Side-chain swaps in a minibinder against a bacterial SHSP domain-containing protein

The binder covered a largely hydrophobic surface of a bacterial SHSP domain-containing protein, formed by helices near the target's N-terminus and a loop from later in the chain. The starting design was a 72-residue minibinder with four strands and one helix. Nothing was measured: the structures were computed, and every effect on binding was inferred from how a predicted interface was assessed.

Target sequence: MIKFKSKKSIDDEIIRLLAGFSQMHLPALMDELNKWHPPVDVIEVEDKLIIIAEIAGMSIENIKITQNEDIITIQGTREETTGKTAPVFHHMEINYGPFERNIKIPTYFVDGKINAKYRNGFLQIEIERAEITIRKIEIE

Starting design: HSERVEIVFDLRALGVRVRAITEETDDGVSYSIRFDRGDQRIERDVEDAEEFRRLVRLVRRAKPFFDRLARQ

In silico complex, binder last:
């Protein structure tokens, strides 16, 4: 006989236990714990903003970068490779599954050109500072 | 032969110790997760390795989250 259990129901049960122990609002806890957050550096050099995210083991088509005003969002899902055996787990620290980082950028980069590349497990986003235009206004 | 391996997480902000347990017997490998808080003990069987991985990652993410809230 094959038993089917919803994966969501046991995840929900564990989250409910943690919420009960913490007396936290359950939806807020679920939102926080369902995504992992890649480490990120944000560096300003000359007229460029450089964002470096450590996200190894990805294909670039599975990383999504969006911008809404002064917020850059990096998101995607890192899939775990599964074997055929039932392993014995001694230590587990690598994050898998959905991830997200929201990064506030200085306003003078909001309209700048954005380029991104992914190499050796690092996503690098480079934003050029918006060009400052000086206009001479003639008085008649 | 019987081997039992535990991955332990101390959620100190909650006073909870979580044990993610792998037990290897002659019949195969079984998985469970146990929560201890004072005299309270809650244990749940976990169906397979995929579910175990997911639950362990969830618990692992809980520790820094609660540690951050306790500092506020």
């Amino acid at each position: 006989m094959i038993k089917f259990k919803s994966k969501k129901s046991i995840d929900d049960e564990i989250i409910r236990l943690l919420a009960g122990f913490s007396q936290m609002h359950l939806p807020a806890l679920m939102d926080e714990l369902n995504k992992w957050h890649p480490p990120v550096d944000v560096i300003e050099v000359e007229d460029k903003l450089i964002i470096i995210a450590e996200i190894a083991g990805m294909s670039i088509e599975n990383i999504k970068i969006t911008q809404n005003e002064d917020i850059i969002t990096i998101q995607g899902t890192r899939e775990e490779t599964t074997g055929k055996t039932a392993p014995v787990f001694h230590h587990m620290e690598i994050n898998y599954g959905p991830f997200e980082r929201n990064i506030k950028i200085p306003t003078y980069f909001v309209d700048g050109k954005i380029n991104a590349k992914y190499r050796n497990g690092f996503l690098q986003i480079e934003i050029e500072r918006a060009e400052i235009t000086i206009r001479k206004i003639e008085i008649e | 032969h019987s081997e039992r391996v535990e991955i332990v997480f101390d959620l100190r902000a909650l006073g909870v110790r979580v044990r993610a347990i792998t037990e290897e017997t002659d019949d195969g490998v079984s998985y469970s997760i146990r929560f201890d808080r004072g005299d309270q003990r809650i244990e749940r069987d976990v169906e397979d390795a995929e579910e175990f991985r997911r639950l362990v990652r969830l618990v692992r993410r809980a520790k820094p989250f609660f540690d951050r809230l306790a500092r506020q």

Each round applied several swaps to the current lead, initially the starting design, and compared the product with it. Swaps always refer to binder residues, and because they came in groups, explanations involving any one of them are inferences.

Round 1 introduced p.Ile42Val/p.Glu47Asp/p.Phe66Leu, which was predicted to be tolerated, leaving the lead unchanged. In the binder's helix, Phe66 had reached target Leu18, Ser22, Met24 and Leu29, whereas leucine kept only Leu18. Val42, in the fourth strand, gave up target Leu17, and loop position 47 stayed uninvolved. The binder also shifted on the target, which may have offset these losses.

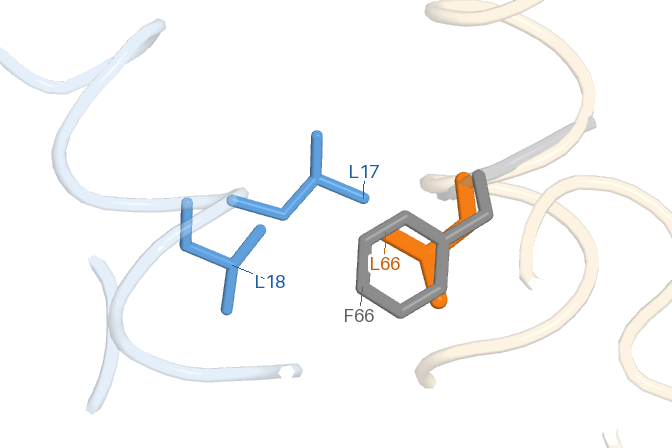
The site of p.Phe66Leu near target Leu17 and Leu18, with the earlier binder overlaid on the new pose; close-ups show old side chains in gray, new ones in orange and target residues in blue. Throughout, dashed lines are the polar contacts of just the one model drawn; the text follows the consensus of the predictions, so the two can differ.

In round 2, p.Val29Leu/p.Ala49Ser/p.Phe52Ile/p.Phe66Ser was predicted to be damaging and was dropped. The complex could not be modelled reliably, so the new contacts were unknown. The first three positions had faced the target loop between Ala86 and Met92, while serine at 66 removed a ring from the target's helical surface. Disturbing both regions together may have been too much.

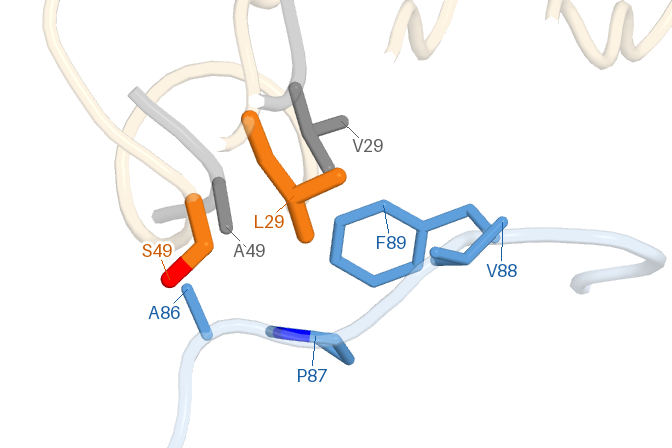
The swaps p.Val29Leu/p.Ala49Ser beside target Ala86, Pro87, Val88 and Phe89.

Round 3 tested p.Thr22Gln/p.Ala49Glu/p.Glu51Gln, and this design was predicted to bind more tightly, becoming the current lead. Gln22, in the second strand, retained the hydrogen bond to the backbone of target Phe89 and now also rested against that residue. In the helix, Glu49 still met target Pro87 and Phe89, and Gln51 still met Ile10. Removing a negative charge near the target's acidic Asp11 and Glu13 may also have helped.

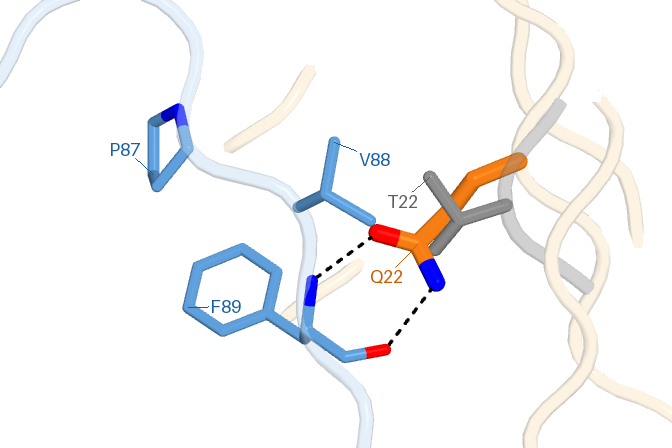
The swap p.Thr22Gln with target Pro87, Val88 and Phe89.

The round 4 design, p.Phe35Met/p.Glu49Phe/p.Gln51Val/p.Arg61Met, was predicted to bind more weakly and was discarded. Met61, in the helix, stayed against target Leu33 and Trp36 but could not donate arginine's hydrogen bond to the Leu33 backbone. In the third strand, Met35 exchanged target Ile14 for Leu18. Phe49 moved from target Phe89 toward Ala86, and Val51 only grazed Ile10. Added hydrophobicity apparently did not compensate for the lost fit.

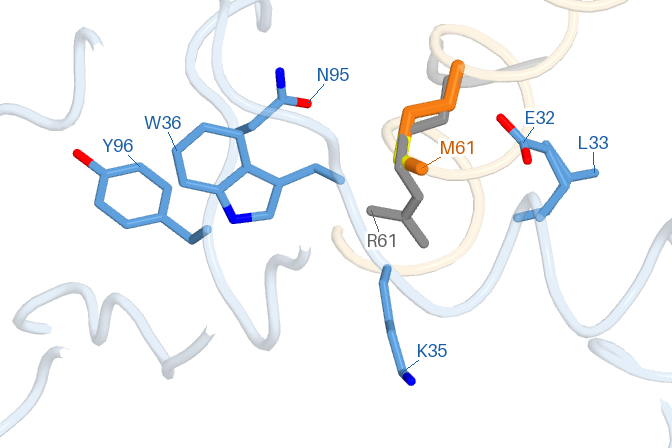
The swap p.Arg61Met among target Glu32, Leu33, Trp36 and Asn95.

For round 5, p.Val16Phe/p.Phe35Val/p.Arg54Asn was predicted to be damaging, and the lead stood. Phe35 had spanned target Ile14, Leu17 and Phe21, but the short valine reached only Leu17. Neutral Asn54, in the helix, lost the salt bridge to target Asp11. Phe16 added a contact from the second strand to target Leu18, seemingly too little in return.

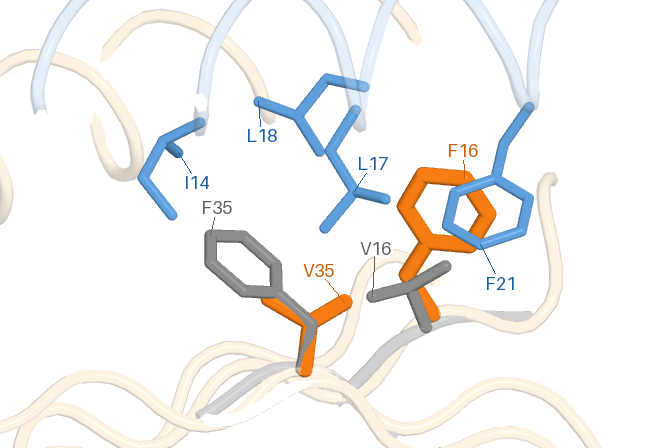
The swaps p.Val16Phe/p.Phe35Val facing target Ile14, Leu17, Leu18 and Phe21.

Round 6 brought p.Ala20Asn/p.Arg37His/p.Phe52Ala/p.Arg60Gln, a set predicted to be advantageous and adopted as the lead. Asn20 gave the second strand a new hydrogen bond to the backbone of target Phe89. In the helix, Gln60 moved its backbone hydrogen bond from target Glu93 to Met92 and lay against His91 and Met92. His37 preserved the contact with target Phe21. Ala52 scarcely reached target Phe89, but binder Val56 now met it, suggesting that the loop could settle without a large ring at 52.

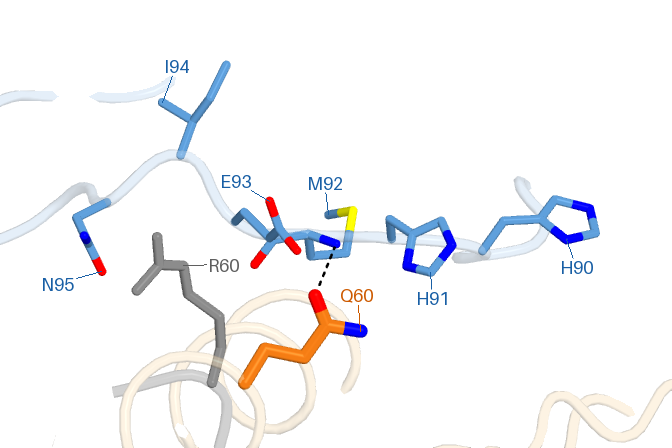
The swap p.Arg60Gln beside target His91, Met92 and Glu93.

In round 7, p.Phe35Ala/p.Asp45Glu/p.Arg53His was predicted to be severely damaging and was rejected. Alanine at 35 kept just a faint touch on target Leu17, leaving Ile14 and Phe21 without the ring that had bridged them. His53, in the helix, retained target Phe89 and Met92 but lost Thr82 and the salt bridge to Glu80. Position 45 remained marginal. The emptied hydrophobic site was the likeliest cause.

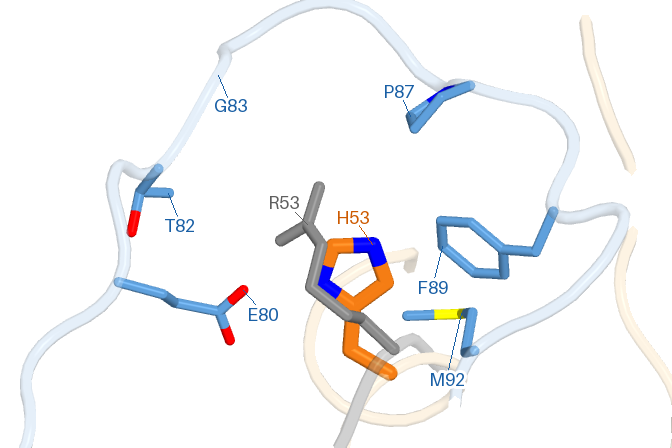
The swap p.Arg53His near target Glu80, Thr82, Phe89 and Met92.

Round 8 combined p.Val46Leu/p.Glu49Phe/p.Arg61Tyr/p.Phe65Ser; the product was predicted to bind much more weakly and went no further. No dependable binding geometry emerged. Previously, binder Arg61 had hydrogen-bonded to target Leu33 and Asn95, and Phe65 had covered Met24, Leu29 and Glu32. Replacing both plausibly loosened that end of the helix, although the larger residues at 46 and 49, formerly near target Ile10 and Pro87, could have contributed.

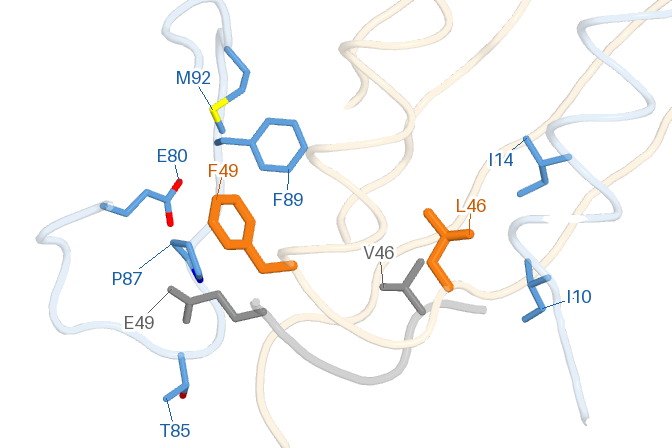
The swaps p.Val46Leu/p.Glu49Phe with target Ile10, Pro87 and Phe89.

Round 9 made the swaps p.Ile7Leu/p.Glu49Ala/p.Arg53Ala, which were predicted to be tolerated but were not carried forward. Leu7, in the first strand, kept target His90 and exchanged Val88 for Phe89. Ala49 reached target Pro87 as glutamate had. Ala53 retained only target Phe89, so the salt bridge from this position to Glu80 appeared dispensable.

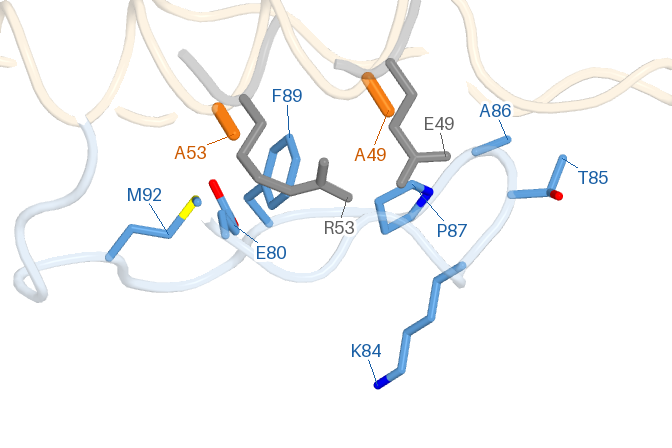
The swaps p.Glu49Ala/p.Arg53Ala near target Glu80, Pro87, Phe89 and Met92.

With p.Glu3Arg/p.Glu49Ala/p.Arg53Ala/p.Leu69Arg in round 10, the binder was predicted to bind more tightly, and all four swaps entered the lead. The alanines behaved as in round 9. Arg3, at the start of the first strand, brushed target Val88, and Arg69, near the helix end, took over leucine's contact with Met24. The comparison pointed toward the new arginines, perhaps through attraction to acidic target residues, but the contacts did not explain the gain.

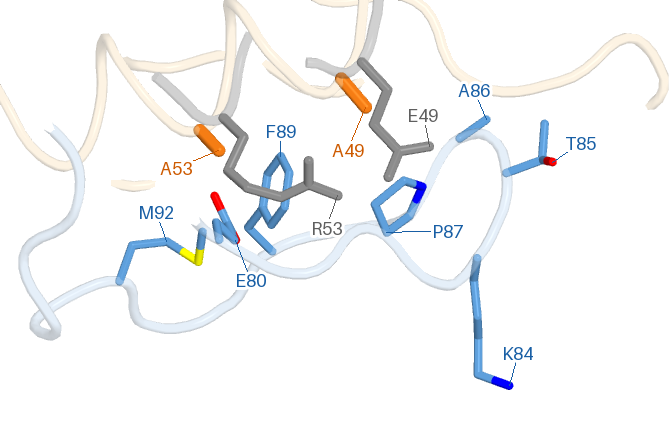
The swaps p.Glu49Ala/p.Arg53Ala with target Glu80, Ala86, Pro87 and Phe89.

In round 11, p.Gln22Ala/p.Gln40Glu/p.Val56Ser/p.Arg57Trp was predicted to be strongly damaging and was set aside. Ala22 lost the hydrogen bond to target Phe89. Trp57, in the helix, preserved contacts with target Met92, Ile94 and Tyr96 but could not form a salt bridge with Glu80, leaving that charge without a binder partner. Ser56 placed a hydroxyl against the nonpolar target Met92, while position 40 remained peripheral. Losing both polar links probably mattered.

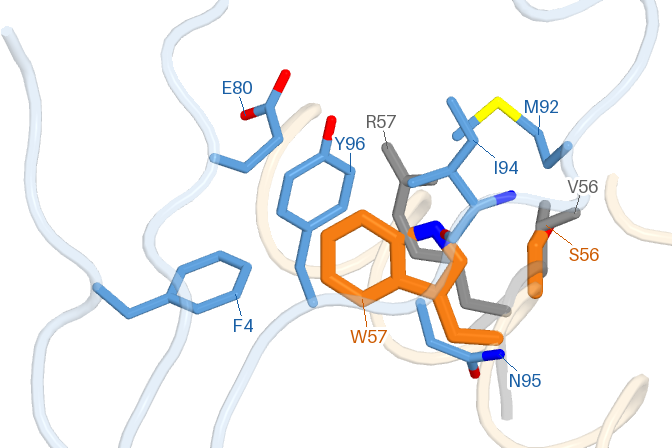
The swaps p.Val56Ser/p.Arg57Trp beside target Glu80, Met92, Ile94 and Tyr96.

Round 12 examined p.Asp45Ile/p.Ala53Arg/p.Ala62Leu/p.Phe65Tyr. This design was predicted to bind far more weakly, so the lead was retained. Arg53 restored its salt bridge to target Glu80, and Ile45 stayed marginal. In the helix, Leu62 reached target Leu18 and Leu29 as well as Leu33, but Tyr65 lost Leu29. Binder Arg61 also released target Asn95, and Arg69 released Met24. Extra bulk at 62 and 65 may have crowded this part of the interface.

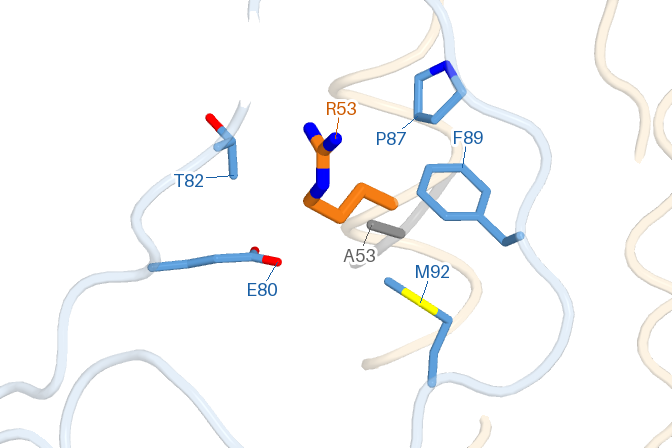
The swap p.Ala53Arg with target Glu80, Phe89 and Met92.

The swaps of round 13, p.Glu24Arg/p.Phe35Ile/p.Leu58Asn/p.Arg61Ser, were predicted to be highly damaging and were not kept. Ile35 held only target Ile14, and Ser61 was too short to maintain the hydrogen bonds to target Leu33 and Asn95. Asn58 bonded to the Leu33 backbone instead but abandoned target Asp11 and Ile15. Arg24 still lay against target Val88. The new hydrogen bond seemingly could not offset losses along both sheet and helix.

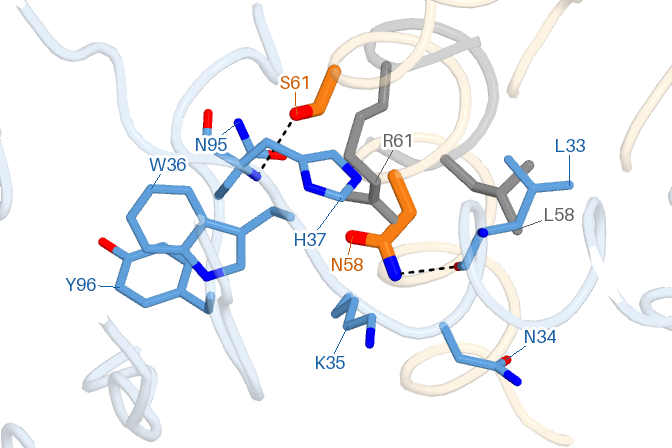
The swaps p.Leu58Asn/p.Arg61Ser near target Leu33, Trp36 and Asn95.

Round 14 paired p.Ile7Arg/p.Val29Ala, giving a design that was predicted to bind much more weakly and was discarded. Arg7 hydrogen-bonded to target His90 but lost Phe89. Ala29, in the third strand, lost target Val88 and only skimmed Ala86. Both swaps withdrew nonpolar surface from the same target loop, which suggested that it needed hydrophobic support from the sheet.

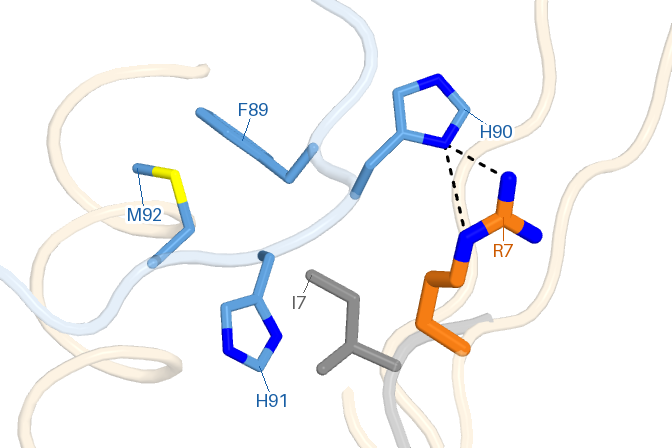
The swap p.Ile7Arg with target Phe89, His90, His91 and Met92.

In round 15, p.Ala52Met/p.Phe66Leu was predicted to be damaging, and the lead did not change. Met52 made firmer contact with target Phe89, but Leu66 again kept Leu18 while losing Ser22, Met24 and Leu29. The same leucine had been tolerated in round 1, with a shifted pose and different accompanying swaps, so its cost may have depended on context, or methionine may have been responsible.

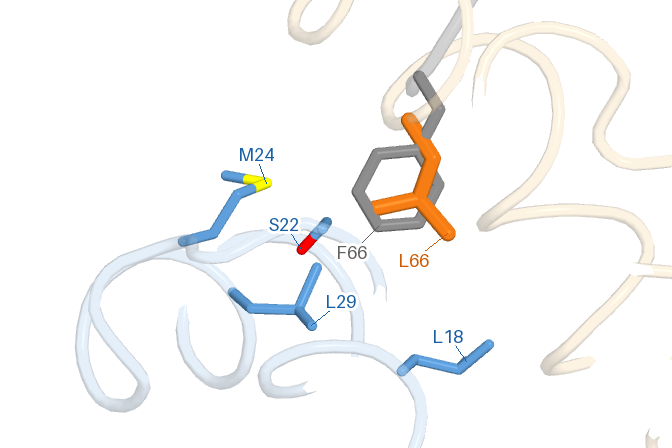
The swap p.Phe66Leu facing target Leu18, Ser22, Met24 and Leu29.

Round 16 applied p.Ile7Leu/p.Pro64Glu, which was predicted to be advantageous and became the current lead. Leu7 met target Phe89 and His90 just as isoleucine had, and neither residue at 64 engaged the target. The contacts therefore offered no explanation. Removing a proline may have regularized the helix carrying binder Arg61, Phe65 and Phe66, although this swap was not tested alone.

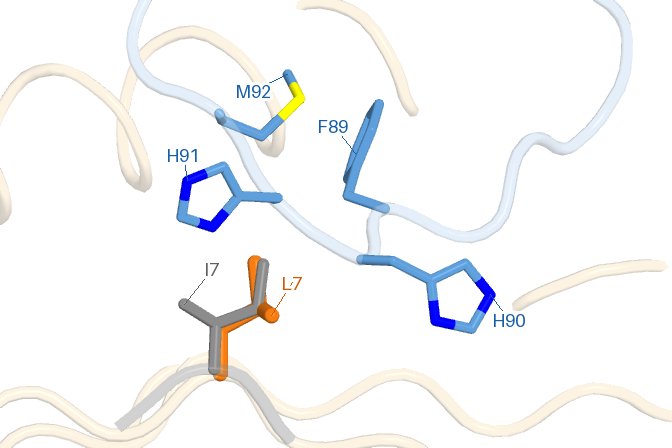
The swap p.Ile7Leu beside target Phe89 and His90.

For round 17, p.Val16Ile/p.Gln22Pro/p.Ala49Glu/p.Phe65Tyr was predicted to be severely damaging and was rejected. Pro22 lost target Val88 and Phe89, including the hydrogen bond; proline lacks a backbone NH and fits poorly within strands. Ile16 and the unchanged binder Phe35 both lost target Phe21, whereas Glu49 and Tyr65 kept their predecessors' contacts. Distortion of the second strand was a plausible cause.

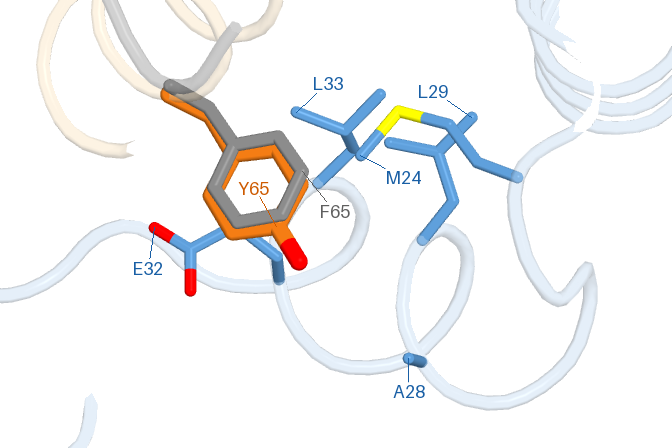
The swap p.Phe65Tyr with target Met24, Leu29 and Glu32.

In round 18, the p.Phe35Tyr/p.Glu50Gln/p.Ala52Pro design was predicted to bind more weakly and was dropped. Tyr35 kept target Ile14 and Leu17 but lost Phe21, suggesting that a hydroxyl suited this nonpolar site poorly. Gln50 gained target Ile10 and Pro52 lay closer against Phe89, although proline may have strained the binder's helix.

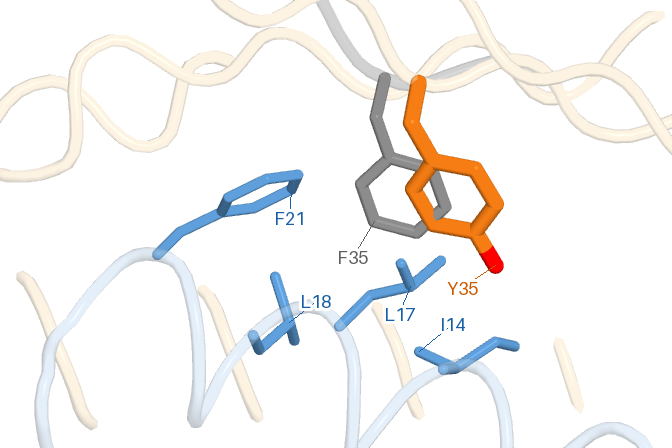
The swap p.Phe35Tyr facing target Ile14, Leu17, Leu18 and Phe21.

The best design overall was that of round 16, which also carried the gains of rounds 3, 6 and 10. It had a confidently modelled interface and was predicted to bind far more tightly than the starting design.

Final design: HSRRVELVFDLRALGVRVRNIQEETDDGVSYSIRFDHGDQRIERDVEDAEQAARLVRLVQRAKEFFDRRARQ

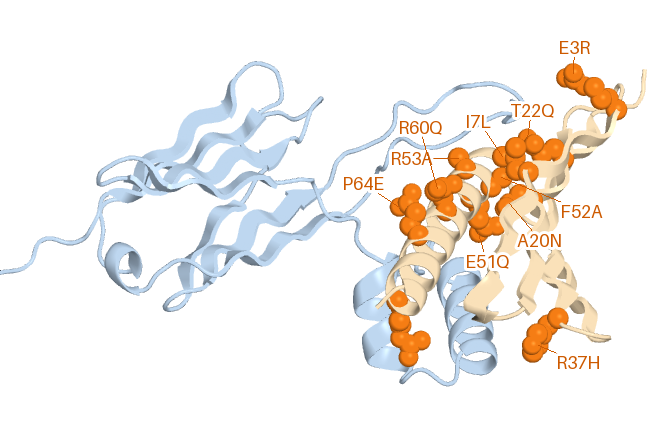
The final complex, with the target in pale blue, the binder in pale orange and side chains that differ from the start as orange spheres.

Taken together, the predictions favored hydrophobic coverage of both target regions. On the helices, they favored binder Phe35 across target Ile14, Leu17 and Phe21, with Leu55 and Leu58 nearby, and Phe65 and Phe66 over target Met24 and Leu29. Every design that replaced Phe35 or Phe65 fared worse, even with tyrosine, though always alongside other swaps. Along the target loop from Ala86 to Met92, they favored aliphatic residues at binder positions 7, 29 and 56, with Gln22 hydrogen-bonding to the Phe89 backbone. Alanine sufficed at 49, 52, 53 and 62.

The favored polar links came largely from binder arginines: Arg54 to target Asp11, Arg57 to Glu80, and Arg61 to Leu33 and Asn95. The salt bridges from binder Arg44 to target Glu13 and Arg68 to Glu32 were present in the final design but never tested. The predictions argued against shrinking the aromatic anchors, placing polar groups at hydrophobic sites, adding bulk around binder position 62 and putting proline within a strand or helix.